# Fitting a helical minibinder to FMN reductase

The site on this FMN reductase from Bacillaceae poses a mixed chemical problem. Leucine, isoleucine and methionine side chains form an oily patch, with acidic and basic residues close by. A binder has to cover the patch without stranding those charges away from water or a polar partner. All structures and binding effects described here are inferred by computation, not observed.

Target sequence: MTEKIVIIVGSPLRPSRSDAVADYLQKDLQAKGKEVTQISVAELPGEDVFFANFKSPEINKKIDIVKEADAVVFVSPVYKASIPGALKAFIDLMPMDILRGKRVFPIMVGGTIAHLLTIEMVLNPLLSVIGATHIAKGVYIIDQMIEIGENGDVSIDPEIQSRLNTSLVELIE

Starting binder, 68 residues: MNEILDREEAYREIEKLLRRDASAGMEREARRIMRAIRDHLPEKITKREAYEIADVAAGWLRYLERLQ

Co-folded model of the target and the binder:
Amino acid sequence: MTEKIVIIVGSPLRPSRSDAVADYLQKDLQAKGKEVTQISVAELPGEDVFFANFKSPEINKKIDIVKEADAVVFVSPVYKASIPGALKAFIDLMPMDILRGKRVFPIMVGGTIAHLLTIEMVLNPLLSVIGATHIAKGVYIIDQMIEIGENGDVSIDPEIQSRLNTSLVELIE
Amino acid sequence: MNEILDREEAYREIEKLLRRDASAGMEREARRIMRAIRDHLPEKITKREAYEIADVAAGWLRYLERLQ
Repeated sequence: MTEKIVIIVGSPLRPSRSDAVADYLQKDLQAKGKEVTQISVAELPGEDVFFANFKSPEINKKIDIVKEADAVVFVSPVYKASIPGALKAFIDLMPMDILRGKRVFPIMVGGTIAHLLTIEMVLNPLLSVIGATHIAKGVYIIDQMIEIGENGDVSIDPEIQSRLNTSLVELIE
Repeated sequence: MNEILDREEAYREIEKLLRRDASAGMEREARRIMRAIRDHLPEKITKREAYEIADVAAGWLRYLERLQ
């Protein structure tokens, strides 16, 4: 049984629609009794990330959280048909096999459906290189399918909710 | 381009457009790309969106062809 879940938010900007999706997932997973931690690249020490400080105590604390997780969810915006440079820079600091033995769930959030292949062609190959062998079917979300209410409540298009739920079952089963 | 397509119509339209650009011998790669597309297609998209998906997919297919 999956107990500890880390959600890595790849947006260098806060607040973001990726943050909203992560908050939605955290609430759902916590209601199912899971221990959920979010790690946002926007909150990492920027100089350490940009200049690849492998000895950063703050970044290594976050990497230790990932090492201890049973499952890792990536929620990332699409930047130039790829992931943001900040997310890649954080991944560059991780050990080679950090995802070995873990369940992984990739989610991309974009402004256009045209880049739906970024999960298959960009993110999944990268996750495989750092050890992932159990990757749940990813979900591609268009910005307009995510609504953020005035009190901060997140509403996601019902079709996307269904796809998320299917993959979350795979993640926690 | 304003026409709304359901998922099956979109898949067929994208596949038709991708086959138009595919060279002989790339059929396996094209099928793999189409499967990935099917996994993420929404219930409804416009014909313009289908063209955009097909255009990006064709770019990936041309790249894969050059690796041969």

Initially, the binder's second helix lays I33 against target M121, I37 against L116 and L117, and H40 against L116 and G138. Its third helix covers target I113, A114, L116, M121 and V122. Binder R7 and D39 form salt bridges with target E159 and K137, respectively. Each design below adds mutations to the running best and is compared with it.

## 1. I37F/H40V

I37F/H40V is predicted to bind far worse than the starting binder, which remains the running best. The variant has no reliable placement, so only the old contacts offer clues. Phenylalanine may crowd target L116 and L117, while valine may be too short to fill the space H40 occupies by L116 and G138.

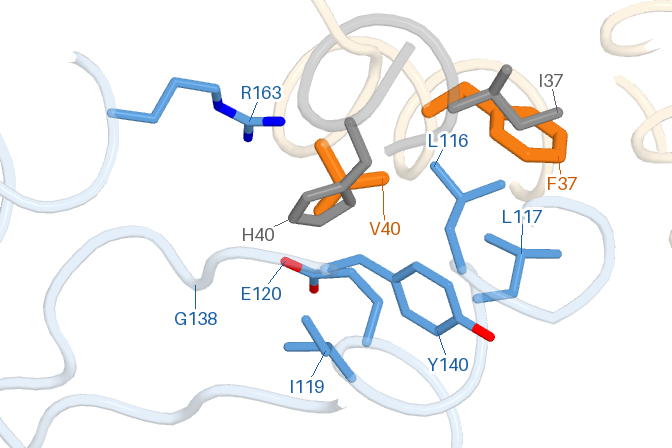
H40V and I37F with target L116, L117, I119, E120, G138, Y140 and R163, showing old side chains in gray, new ones in orange and the target's in blue. Only one of the repeated predictions is pictured each time, with dashes for its possible hydrogen bonds; the text goes by what most predictions agree on, which may be fewer bonds.

## 2. I37V/D39N

With I37V/D39N, predicted affinity is essentially unchanged, and neither mutation is kept. The smaller V37 still meets target L117 but no longer reaches L116. N39 gives up the salt bridge to target K137, yet stays against it and hydrogen-bonds to E120. These gains and losses may roughly cancel.

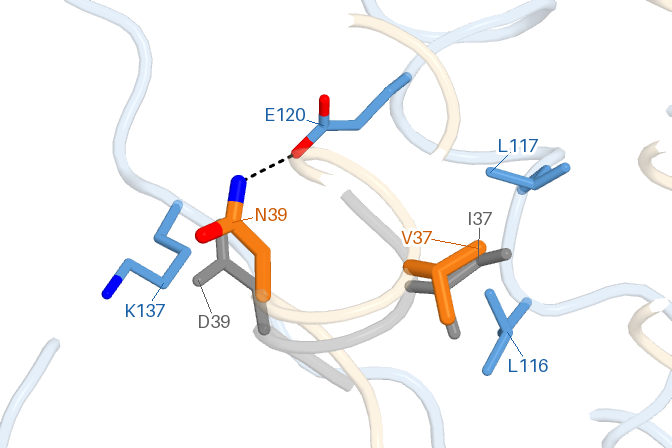
D39N and I37V beside target L116, L117, E120 and K137.

## 3. D39N/E43K/W60Y

D39N/E43K/W60Y comes out ahead in the prediction and becomes the running best. N39 remains against target K137 and gains a backbone hydrogen bond with R163. K43 loses a backbone hydrogen bond with target E159, but replaces an acid that sat close to that acidic residue, plausibly relieving repulsion. Y60 covers target L117 and M121, where tryptophan covered M121 and V122. The benefit cannot be assigned to any one mutation.

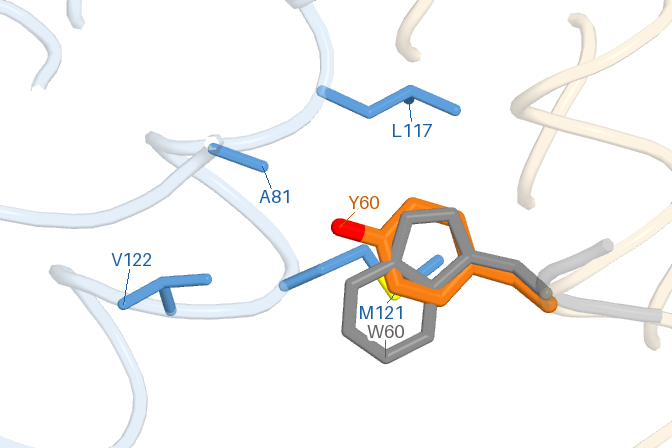
W60Y with target A81, L117, M121 and V122.

## 4. L41Y/E52R

Predicted affinity is much lower for L41Y/E52R, so the pair is dropped. The binder adopts a different pose. Loop residue 41 exchanges its backbone hydrogen bond with target R163 for bonds to the backbone of A114 and L116, and rests against A114 and L117. Residue 52, on the third helix, goes from grazing target T112 and A114 to touching K137 and forming a salt bridge with E120. Attractive new contacts apparently need not repay the loss of the original arrangement.

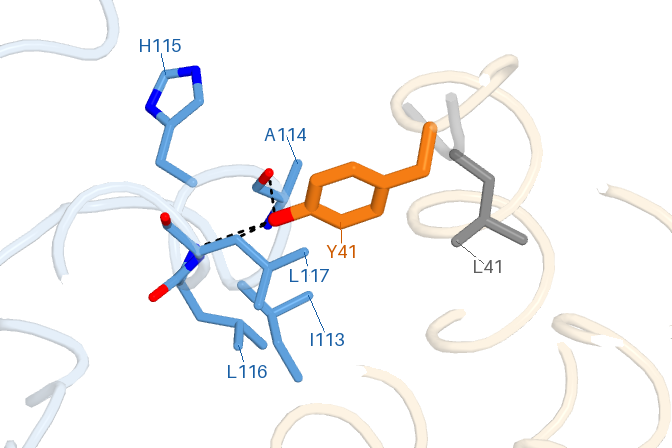
L41Y with target I113, A114, H115, L116 and L117, the old binder superimposed on the new pose.

## 5. I33T/I37N/E49D

I33T/I37N/E49D falls far behind in the prediction and is discarded. No dependable pose emerges. In the running best, these binder positions cover target M121, L116, L117 and I113, all hydrophobic. Threonine and asparagine bring polar groups that are costly to bury on such a surface, and aspartate offers less carbon chain than glutamate, so each could contribute.

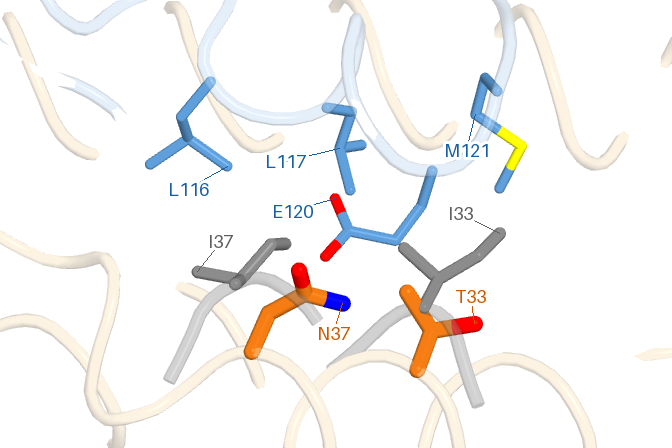
I37N and I33T with target L116, L117, E120 and M121, the variant superimposed on the earlier pose.

## 6. G59V/L64M

Predicted affinity is higher with G59V/L64M, and both mutations are carried forward. On the third helix, the flexible M64 reaches target M121, whereas leucine had no lasting contact. V59 stays clear of the target, though replacing glycine may steady the helix. Binder E52 also gains a hydrogen bond to target T112. Wider hydrophobic coverage is a plausible explanation, but it is not tested alone.

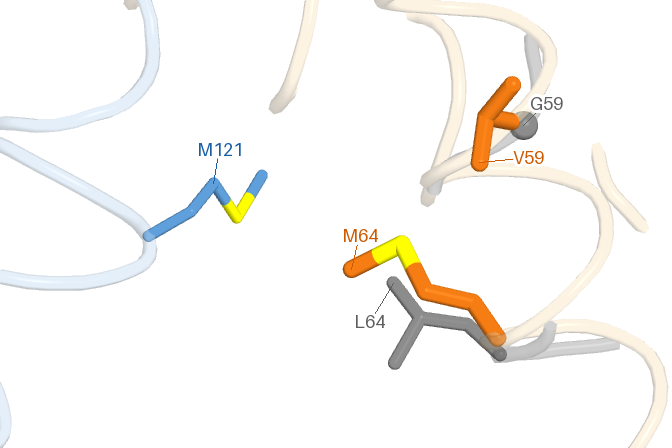
L64M and G59V with target M121.

## 7. H40W/Y60M

H40W/Y60M is predicted to bind much worse, leaving design 6 as the running best. There, binder H40 nestles among target L116, E120 and Y140, with a hydrogen bond to E120 and a backbone one with R163. Tryptophan may be too bulky for this niche, and methionine removes the ring lying on target L117 and M121. The variant cannot be placed reliably enough to check either idea.

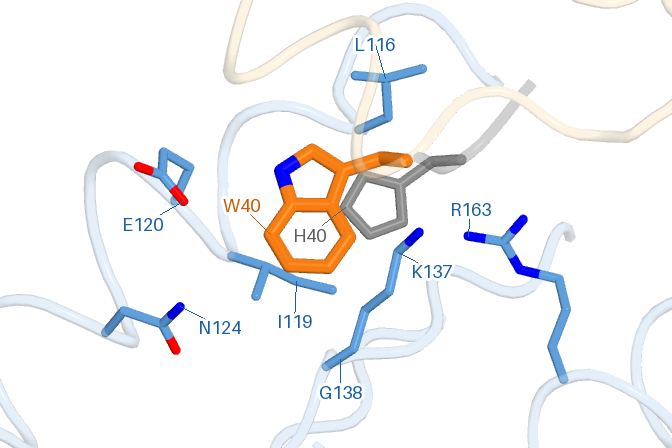
H40W amid target L116, I119, E120, N124, K137, G138 and R163.

## 8. K43R/E52S

K43R/E52S comes out level in the prediction and is not adopted. Binder K43 has by now regained the backbone hydrogen bond with target E159, and arginine reproduces both that bond and the packing, suggesting that either long, positive side chain serves. S52 loses the hydrogen bond to target T112, which therefore seems dispensable.

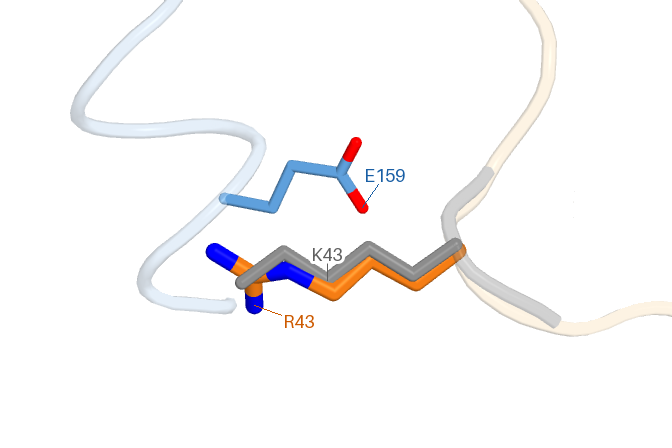
K43R next to target E159.

## 9. L41Y/E52L

For L41Y/E52L, predicted affinity is far lower, and the running best stands. Leucine cannot replace the side-chain hydrogen bonding of binder E52, but design 8 suggests that losing the link to target T112 costs little. Suspicion falls more on L41Y, shared with design 4, which may disturb the loop where it bonds to target R163. With no trustworthy pose and no single-mutation variant, this remains an inference.

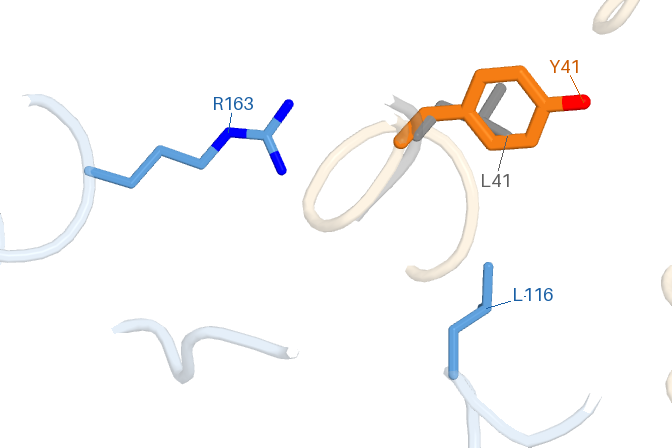
L41Y near target L116 and R163.

## 10. R20L/Y63R

R20L/Y63R is predicted to bind better and becomes the running best. Neither position 20, on the first helix, nor 63, on the third, touches the target consistently before or after, and binder P42 loses its contact with target M145. The contacts do not explain the gain, although an effect on the binder's own fold is possible.

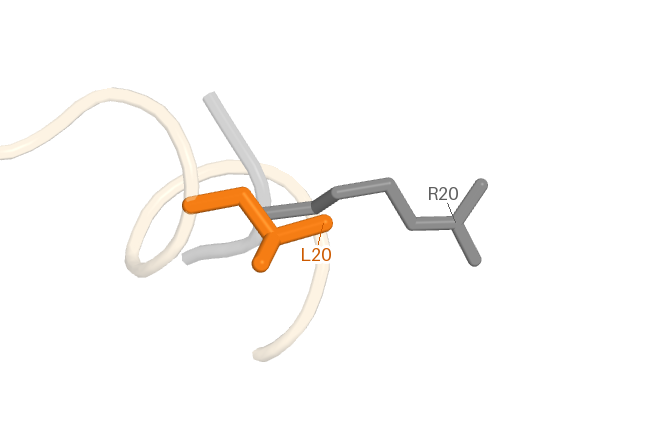
R20L, with no target residue near enough to draw.

## 11. A36V/E49Y

A36V/E49Y comes out far behind in the prediction and is set aside. Locally, little looks amiss: V36 adds target L117 to its contact with E120, and Y49 still lies on I113. Along the second helix, however, binder I37 loses its packing with target L116, N39 with K137, and H40 with E120. The branched valine may wedge that helix away, though the large tyrosine could also shift the binder.

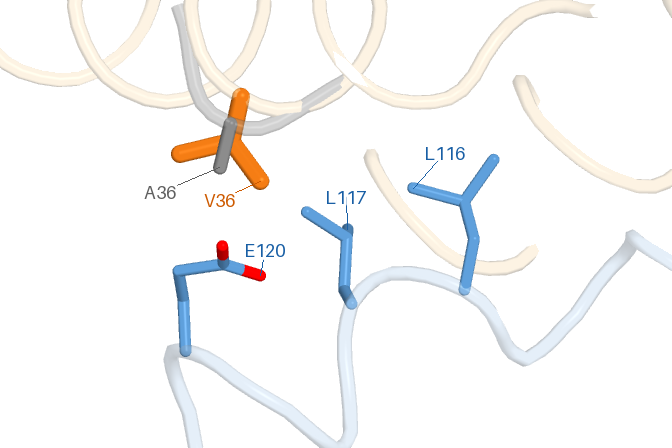
A36V with target L116, L117 and E120.

## 12. D21A/A36G

D21A/A36G leaves predicted affinity about where it was, so design 10 stays. Binder position 21 has no stable target contact in either form. G36 only brushes target L117 and E120, where alanine rested on E120. Taken with design 11, this suggests that position 36 tolerates shrinking more readily than growing.

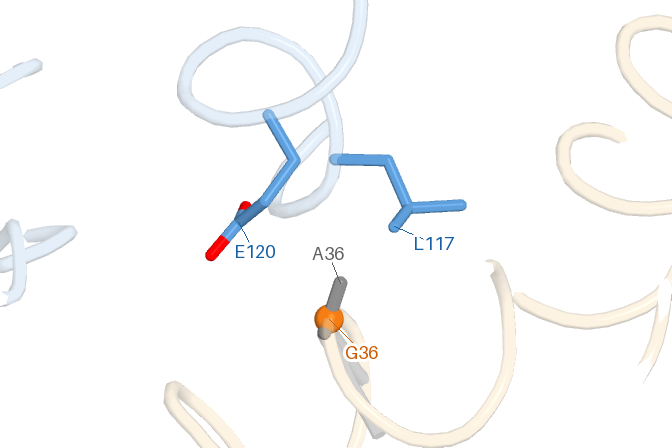
A36G beside target L117 and E120.

## 13. K43G/E52G/Y60F

Predicted affinity drops sharply with K43G/E52G/Y60F, and none of these is retained. G43 keeps the backbone hydrogen bond with target E159 but loses the packing and the positive charge. Position 52 is already marginal, having lost its bond to target T112, and F60 covers L117 and M121 as tyrosine did. The glycines may loosen the loop and third helix, though a role for the missing hydroxyl cannot be excluded.

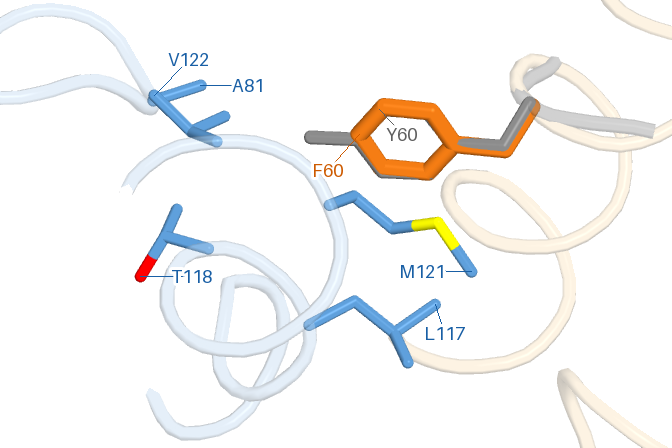
Y60F with target A81, L117, T118, M121 and V122.

## 14. R7H/H40K/I53F

R7H/H40K/I53F is predicted to bind far worse and is rejected. It yields no credible pose, and each mutation alters an established contact. Histidine is shorter than arginine and mostly neutral, a poor substitute in the salt bridge to target E159. Lysine lacks the ring that H40 sets among target L116, E120, G138 and Y140. Phenylalanine may overfill the space by target I113 and L116.

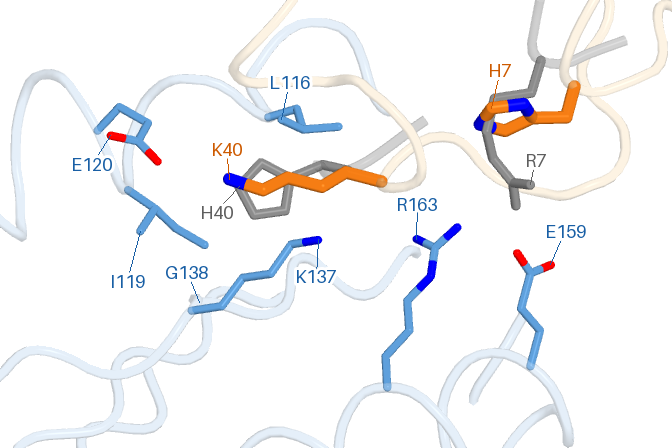
H40K and R7H with target L116, I119, E120, K137, G138, E159 and R163.

## 15. K16R/D21A/E65D

K16R/D21A/E65D roughly ties with the running best in the prediction and is not kept. None of these binder positions, on the first and third helices, engages the target steadily before or after, which fits the lack of change.

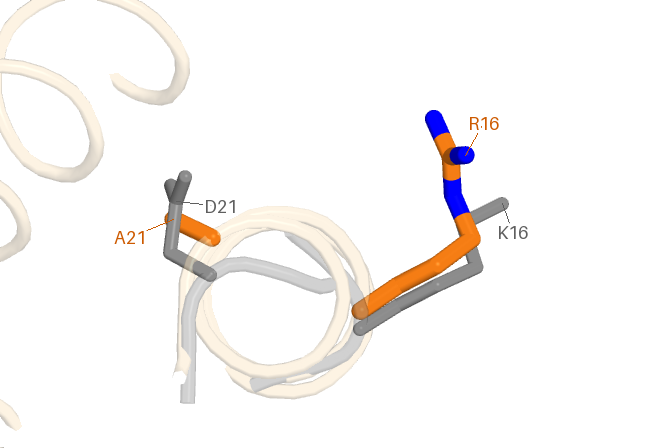
K16R and D21A, with no target residue within drawing range.

## What this target wants

The overall best is design 10, which carries R20L/D39N/E43K/G59V/W60Y/Y63R/L64M. It is predicted to bind far better than the starting binder, and its interface is modelled with confidence.

Final sequence: MNEILDREEAYREIEKLLRLDASAGMEREARRIMRAIRNHLPKKITKREAYEIADVAAVYLRRMERLQ

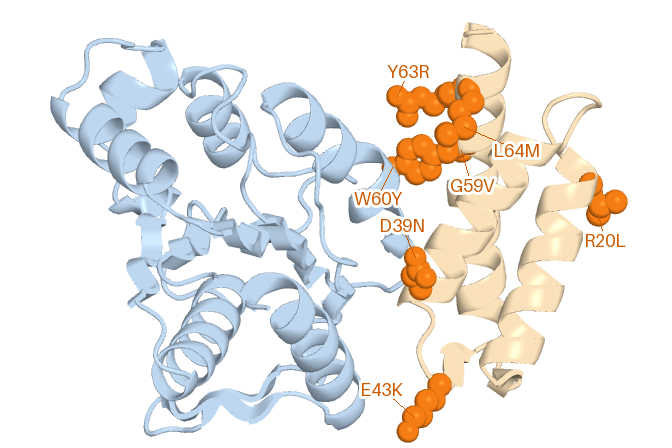
The whole final complex, with the target in pale blue, the binder in pale orange and side chains that differ from the start as orange spheres.

The predictions favor a hydrophobic face built from two helices. Binder I33, I37, I53 and V56 cover target I113, A114, L116, L117 and M121, while Y60 and M64 extend the cover around M121. Position 36 appears to need a small residue, alanine or glycine. Histidine is the safest choice at 40, where it combines packing with a hydrogen bond to target E120. Every design replacing it has much lower predicted affinity, though always alongside other mutations.

At the charged rim, the favored arrangement places binder R7 and a lysine or arginine at 43 by target E159, while N39, H40 and L41 form backbone hydrogen bonds with target R163. Since the mutations come in groups, the warnings are tentative: the predictions argue against polar residues at 33 and 37, added bulk at 36, 37, 40, 49 or 53, tyrosine at 41, and glycines at 43 and 52.